Our target is a phospholipase from Actinopolyspora mortivallis: MSFGKRPHGRLRLTVLTTLCAALLGGTTTAQAATTGQDPRALTDHYLFEITLEEFVHVRSERPHRDELDWSSDACSYSPDEPLGYEFTASCQRHDFGYRNYKKQGRFTEQNRRAIDDNFRADMYSSCAGEALCERAADLYYLAVRQFGGQSRSTAEAVEKALSSAKDSVSD

Our starting binder is this nanobody, with both chains numbered sequentially as shown: EVQLVESGGGLVQTGGSLRLSCTASGSISRLAIMGWYRQVPGTQYELVAGIFGNGNTNYEDSVKGRFTISRDNAKNTLYLQMNSLKPEDTGMYYCAGLDRSFRPTSWGQGTQVTVSS

Backbone model:
Amino acid sequence: MSFGKRPHGRLRLTVLTTLCAALLGGTTTAQAATTGQDPRALTDHYLFEITLEEFVHVRSERPHRDELDWSSDACSYSPDEPLGYEFTASCQRHDFGYRNYKKQGRFTEQNRRAIDDNFRADMYSSCAGEALCERAADLYYLAVRQFGGQSRSTAEAVEKALSSAKDSVSD
Amino acid sequence: EVQLVESGGGLVQTGGSLRLSCTASGSISRLAIMGWYRQVPGTQYELVAGIFGNGNTNYEDSVKGRFTISRDNAKNTLYLQMNSLKPEDTGMYYCAGLDRSFRPTSWGQGTQVTVSS
């Protein structure tokens, strides 16, 4: 690391120095603590800043498991529903968002809305442009918008929405 | 599977109102979630409003306060009352639903809404 520098025409090679203290030795201190090791920053990175495919890969390794909750019960319980099967990864990331934001004491309605909007985008990415798939994704989104704040998981929110239908057997 | 047919679209001026209807070939009481979608040709479908079997509703921010979704199980019909219409509300409108067994309704032909300035 070439700090303590020479003023030559290398100004375009600049590390942000005001908030980027030296990473070697010293007090490893607030600068190191505010980078990618912060559980909140890691959560937001995995949740909002990488693709769903990249998330699946990261989740298979479960990094930082002492600090991050990787648990999930997905979102589909019907083995005969292709759309439910296609949304497993999306529901796993949605659960990751809910559970880690709860663990971190920042599960507000505003933040839940952001996690839910990301969930819809993730499901759309799984649909490859198929209109029926996107229609189903939007209905799953409505389920978590309505029931997610009172549910322990994506799967529970979806189940509450589906069970709200009138039981035709009682006719 | 339940078939849904959209109607009630038309041409209106900015600030006008329309009421869309979505009539089902069978009972809608078994549909856990129903919704209205819209599409400007060449774009993705946008969910504008949803309603659950227990009557709870949800709206996209761009239509909240202007649109009202409702369902009449006795008539097997879903409605979208659209007030204070804007040119950006122009599009083909579709309804859809999902039953308790995860079976979706099929797409209908939709109903065109055109809002002129």

The site is mostly helical. The binder's Phe52, in CDR2, lies against target Leu142, Ala143, Gln146, Phe147 and Ala161. Binder Ile33, in CDR1, and Leu98, in CDR3, meet target Leu139, while framework aromatics and the CDR3 backbone hold target Arg135. Every structure and binding effect here comes from computation, not experiment. Each design mutates the best so far, which we call the parent sequence.

Under N54T and S101N, the interface is predicted to become neither stronger nor weaker. Binder Thr54, in CDR2, rests against target Ser164 as the asparagine did, and position 101, in CDR3, only skims the surface around target Glu81 with either residue. We keep the parent sequence.

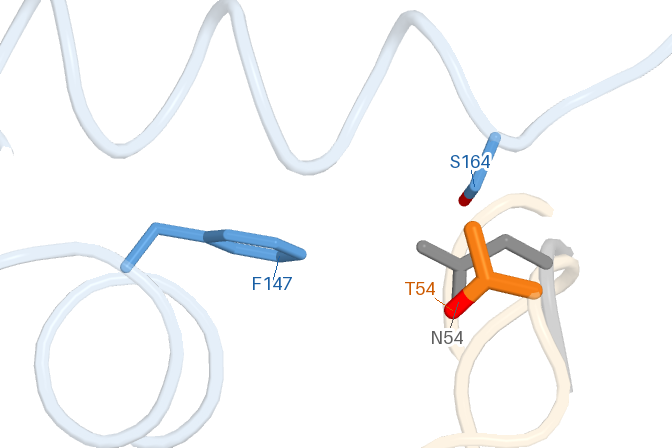
N54T near target Phe147 and Ser164, with the old side chain gray, the new orange and the target blue. Only one of the repeated predictions is pictured each time, with dashes for its possible hydrogen bonds; only those that persist from model to model count as bonds in the text.

Next is the F52Y and F102L design, whose predicted binding is far weaker. Binder Phe52 gains a hydroxyl in largely nonpolar surroundings, and CDR3 loses the ring that meets target Glu81, Tyr140 and Leu162. No reliable complex emerges, so we cannot tell which mutation matters.

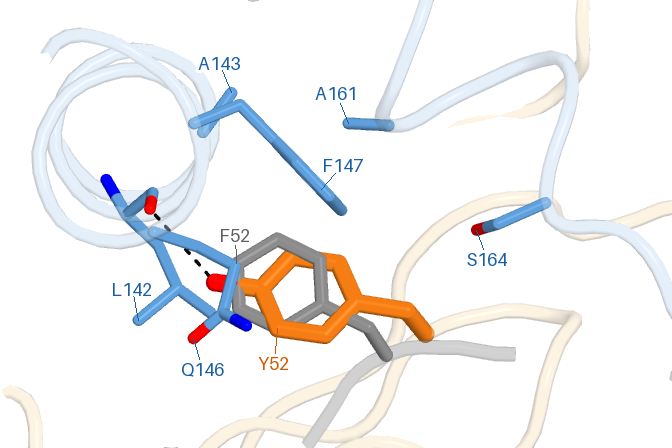
F52Y among target Leu142, Ala143, Gln146 and Phe147.

When G50S and L98E are introduced, the modelled complex is far weaker, and its geometry uncertain. Binder Gly50, in CDR2, originally just brushes target Leu142. A serine may crowd that spot, or a charged Glu98 may sit poorly against the target's nonpolar Leu139.

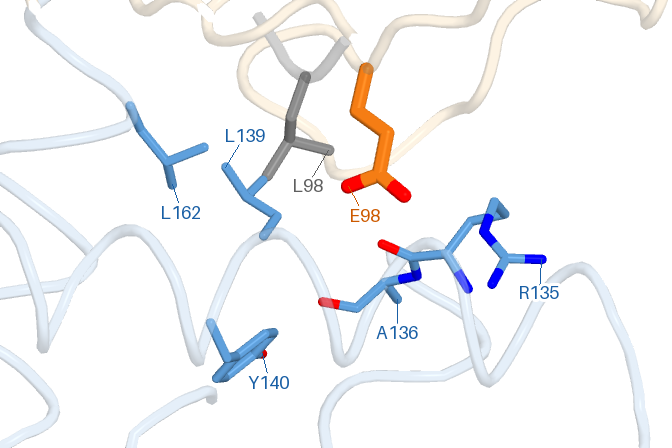
L98E near target Arg135, Ala136 and Leu139.

For R100V, the computed call is no difference. In CDR3, valine keeps contact with target Ala165 and adds Lys166, but gives up the salt bridge to Asp167. Binder Ser29 also loses its backbone hydrogen bond to target Lys166. Gains and losses may cancel, and the parent sequence stays.

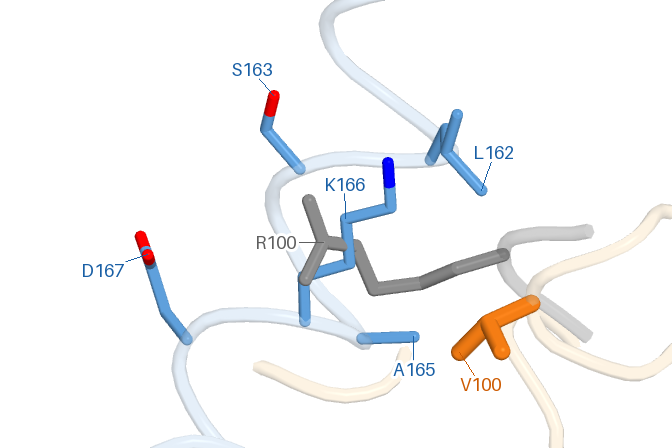
R100V beside target Ala165, Lys166 and Asp167.

A32L and S106W, placed in the parent sequence, shift predicted binding sharply for the worse. Binder Ala32 normally touches target Leu162, and the backbone of binder Ser106 bonds to target Arg135. Either larger side chain could disturb that fit, but we have no trustworthy structure to check.

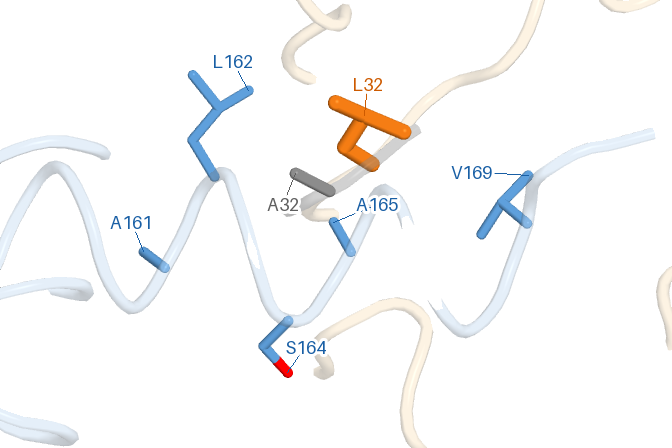
A32L near target Ala161, Leu162 and Ser164.

Under G50L and D99I, the interface is expected to become much weaker, with no dependable binding arrangement. Binder Gly50 and Asp99 only graze target Leu142 and Leu162, respectively, so lost contacts explain little. Perhaps leucine lacks room, or the aspartate helps shape CDR3.

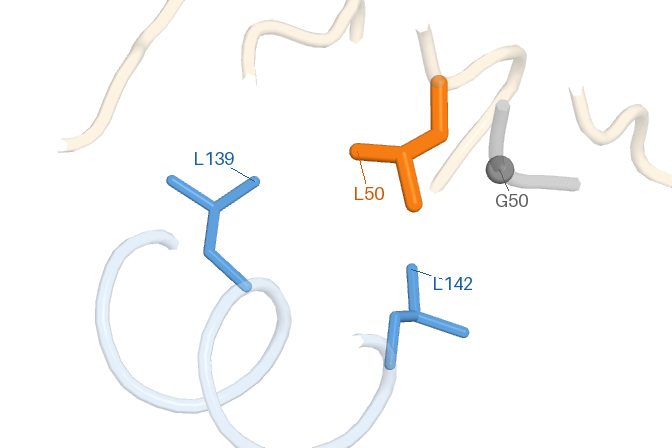
G50L beside target Leu139 and Leu142.

Now take the G53N and F102R design, whose predicted binding is on par with the parent sequence. Binder Asn53 hydrogen-bonds to target Ser164, as the glycine backbone did, though binder Asn54 loses its packing there. Binder Arg102 keeps target Tyr140 and Leu162, trades Glu81 for Tyr77, and forms a salt bridge with Glu159. Its long side chain may partly stand in for the ring. Neither mutation is kept.

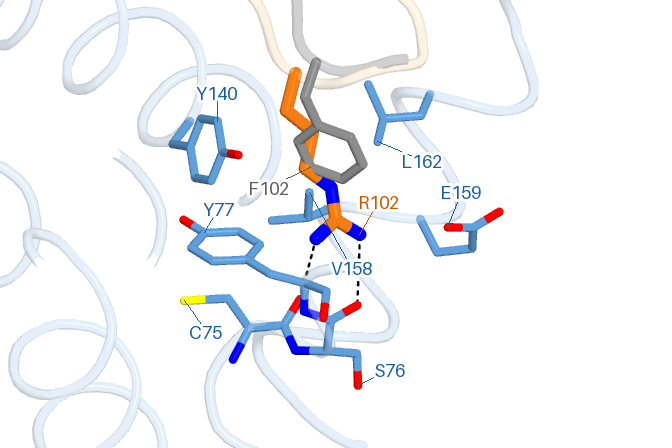
F102R among target Tyr77, Tyr140, Glu159 and Leu162.

When G50Y and D99Y are introduced, the computed complex is far weaker, and the binder cannot be placed reliably. Large rings replace two binder residues that scarcely reach the target, so crowding or a distorted loop is again plausible.

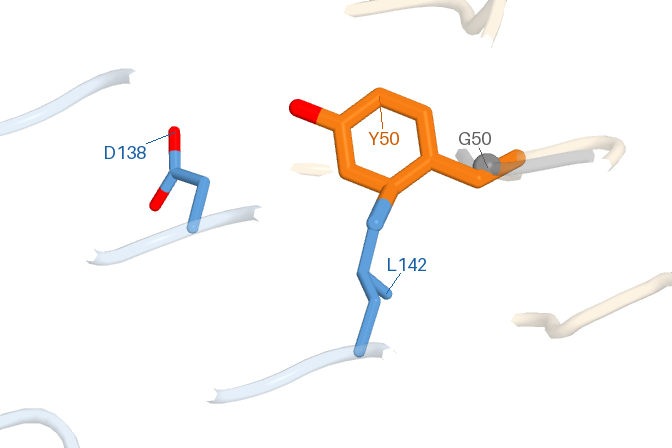
G50Y beside target Asp138 and Leu142.

For F52Y with S106Y, the predicted call is worse. The hydroxyl might disrupt the fit of binder Phe52 near target Phe147, or Tyr106 might unsettle the binder's backbone bond to target Arg135. The new contacts are too uncertain to read.

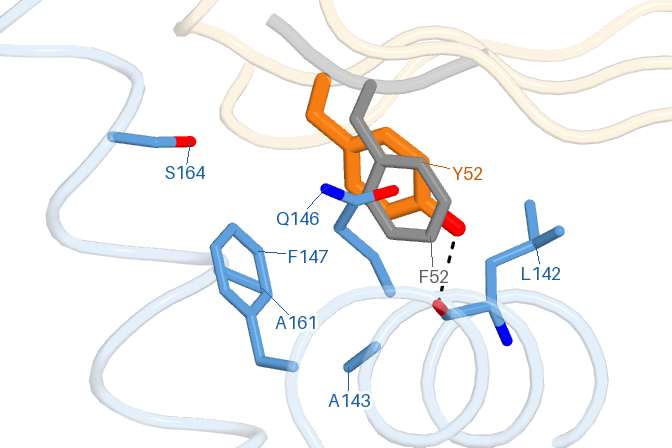
F52Y near target Leu142, Phe147 and Ala161.

F52Y and F102Y, placed in the parent sequence, shift modelled binding unfavorably. Each binder ring gains only a hydroxyl, yet no convincing complex results. Burying a hydroxyl without a partner is costly, and suspicion falls on the recurring F52Y, though we have not seen it alone.

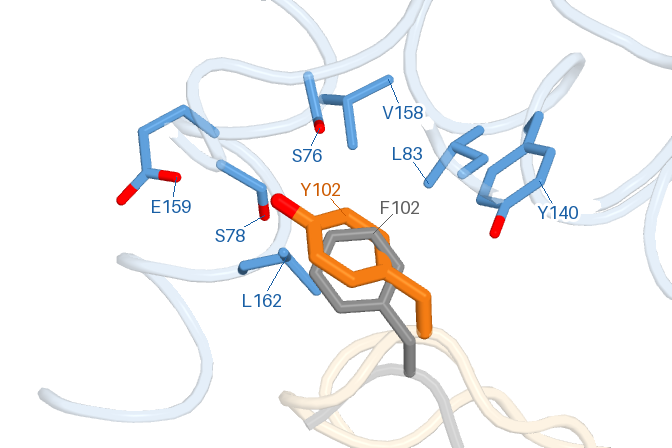
F102Y near target Leu83, Tyr140 and Leu162.

Under N56S and T57A, the interface is predicted to become stronger. In CDR2, Ser56 keeps the contact with target Gln146, and Ala57, like the threonine, hardly reaches it. Smaller side chains may settle more easily here, but the contacts offer no clear explanation. Both mutations enter the parent sequence.

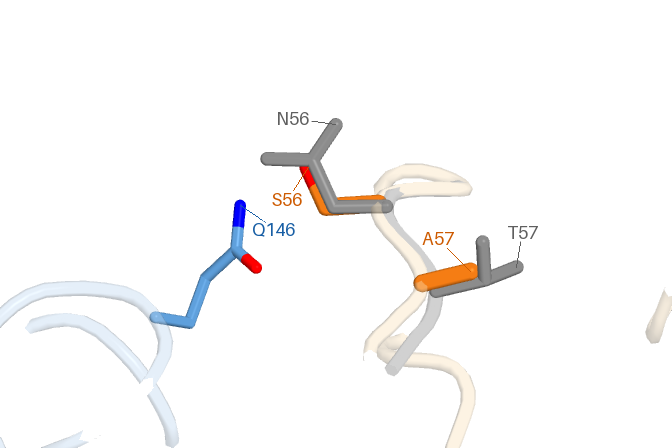
N56S and T57A beside target Gln146.

We turn to the F52W and R100V design, whose predicted binding is weaker. Binder Trp52 reaches target Leu139 and Ala165 but leaves Ala143, Gln146 and Phe147, while binder position 100 moves from target Ala165 to Val169. The nanobody shifts, gaining hydrogen bonds to target Gln146 and Ser164 but losing CDR2 backbone bonds to the latter, and its Ile33 leaves target Leu139. The larger ring may not fit the original seat.

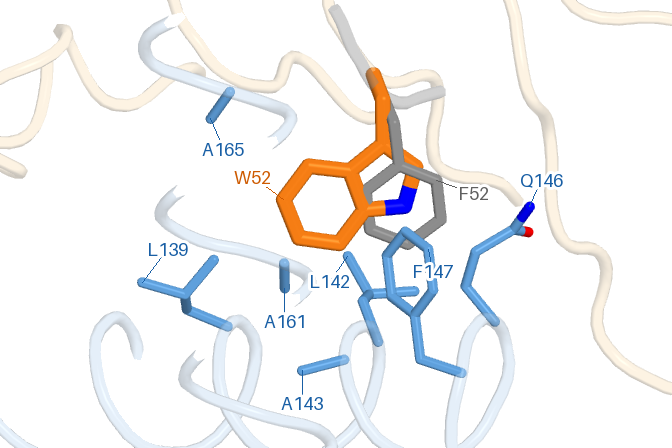
F52W among target Leu139, Leu142, Ala161 and Ala165.

When L98F is introduced, the modelled complex is tighter. Binder Phe98 retains target Arg135 and Leu139 and adds Ala136. A broad nonpolar ring seems to cover this helix better, outweighing a lost hydrogen bond between binder Tyr37 and target Asp138. This mutation earns the credit alone, and we carry it forward.

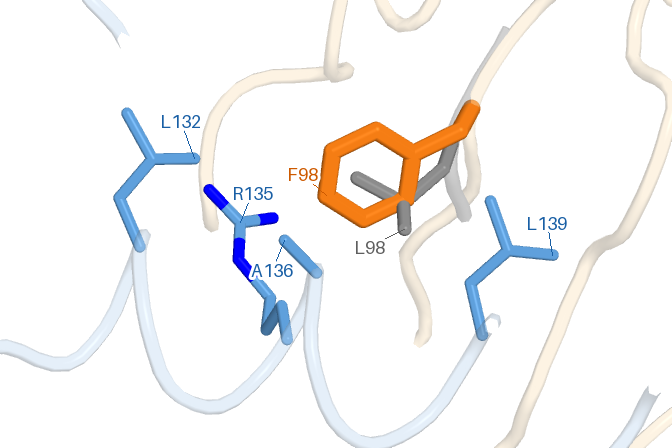
L98F against target Arg135, Ala136 and Leu139.

For A57F, the computed call is worse. Despite its size, binder Phe57 still only grazes target Gln146, and binder Tyr37 gains contact with target Asp138. These contacts do not account for the decline.

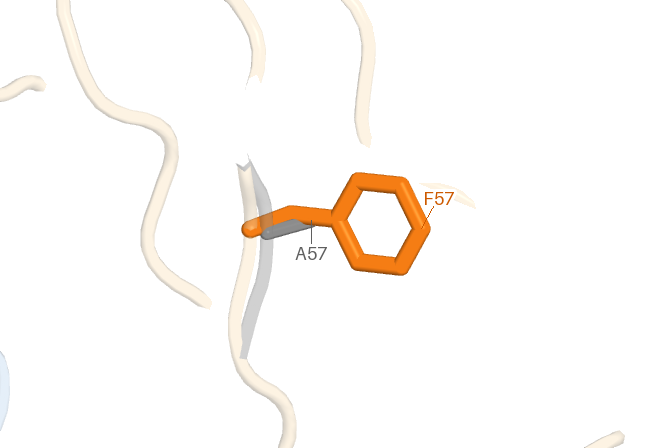
A57F, with no target residue close enough to draw.

I33L and S101R, placed in the parent sequence, shift predicted binding favorably. Binder Leu33 keeps target Leu139 and Leu142, perhaps fitting better with its different branching. Binder Arg101 comes just within reach of target Glu81, an opposite charge. Elsewhere, binder Gly97 gains a backbone hydrogen bond to target Arg135, and binder Arg100 loses its salt bridge to target Asp167. We cannot separate the two mutations, and both are kept.

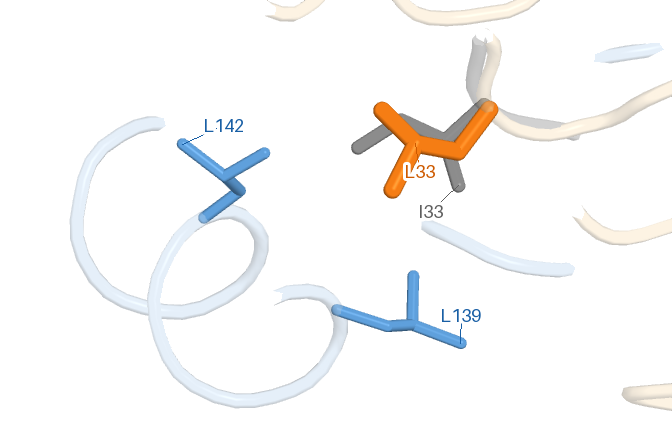
I33L beside target Leu139 and Leu142.

Under G97Q and F102L, the interface is expected to weaken. Binder Gln97 loses the backbone bond to target Arg135, and binder Leu102 exchanges target Leu83 and Ala136 for Tyr77 and Leu162. Binder Phe98 also lets go of target Ala136. Despite gains elsewhere, CDR3 appears less well seated.

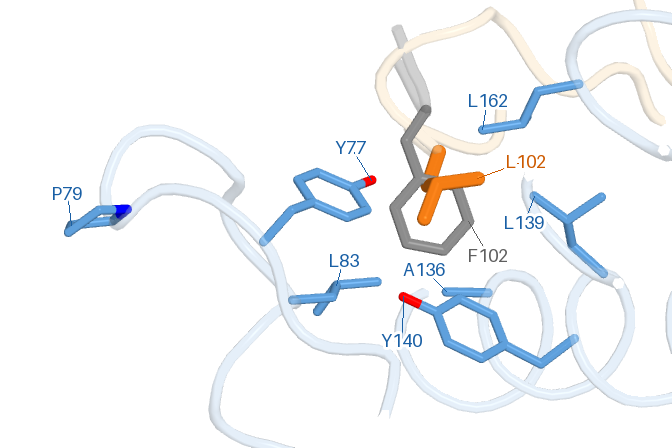
F102L among target Tyr77, Leu139, Tyr140 and Leu162.

Consider the N54F and G97Y design, whose predicted binding is weaker. Binder Phe54 still touches target Ser164 but loses their backbone hydrogen bond, and binder Tyr97 loses the bond to target Arg135. The nanobody repositions, and its Ala32 and Gly53 also give up bonds to target Ser164. New framework bonds to target Glu134 and Asp138 apparently do not compensate.

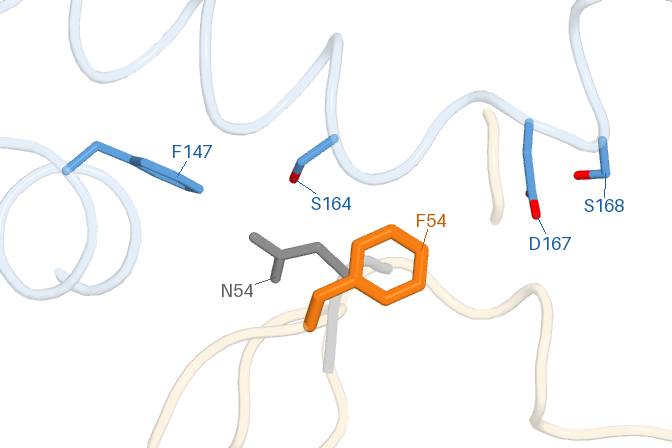
N54F near target Phe147, Ser164 and Asp167.

When S29L is introduced, the complex is computed to be about as tight as before. In CDR1, Leu29 replaces glancing contacts with packing and a backbone hydrogen bond at target Lys166. Binder Lys64, however, approaches target Arg113, and repulsion may offset the gain. The parent sequence stands.

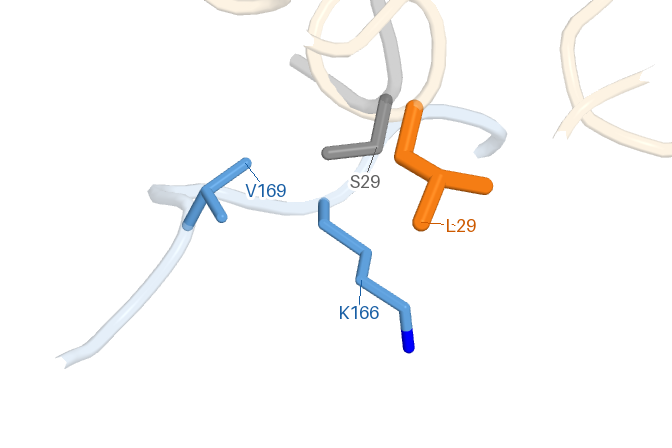
S29L near target Lys166 and Val169.

The best design therefore carries I33L, N56S, T57A, L98F and S101R. Its interface is confidently modelled, and it is predicted to bind far better than the start: EVQLVESGGGLVQTGGSLRLSCTASGSISRLALMGWYRQVPGTQYELVAGIFGNGSANYEDSVKGRFTISRDNAKNTLYLQMNSLKPEDTGMYYCAGFDRRFRPTSWGQGTQVTVSS

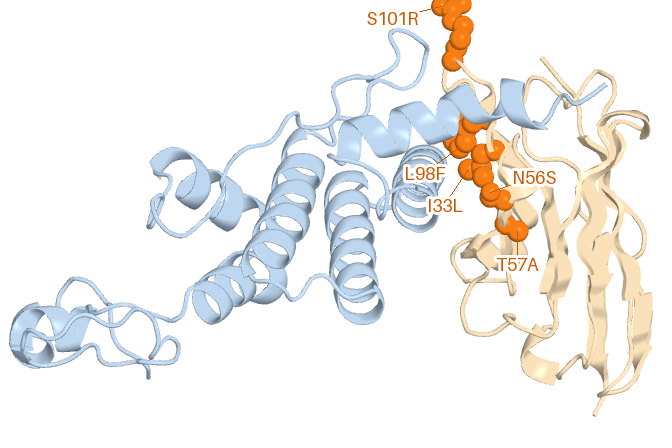
The final complex, with the target pale blue, the binder pale orange and the mutated side chains as orange spheres.

So what does this target want? The predictions favor nonpolar cover for its helix around Leu139 and Leu142, supplied by binder Leu33, Phe52, Phe98 and Phe102. The evidence is cleanest for Phe98, while position 102 tolerates arginine alongside G53N. They also favor preserving the binder's backbone hydrogen bonds, from Ala32, Gly53 and Asn54 to target Ser164, and from Gly97 and Thr105 to target Arg135. Small residues suit binder positions 56 and 57, near target Gln146. Binder Glu60 and Asp61 pair with target Arg120 and Arg113, though neither is tested, whereas the salt bridge from binder Arg100 looks dispensable.

On the binder, the predictions discourage phenylalanine at 57 and, less certainly because these mutations come in pairs, tyrosine or tryptophan at 52, glutamate at 98, leucine at 102, and added bulk at 32, 50, 97, 99 or 106.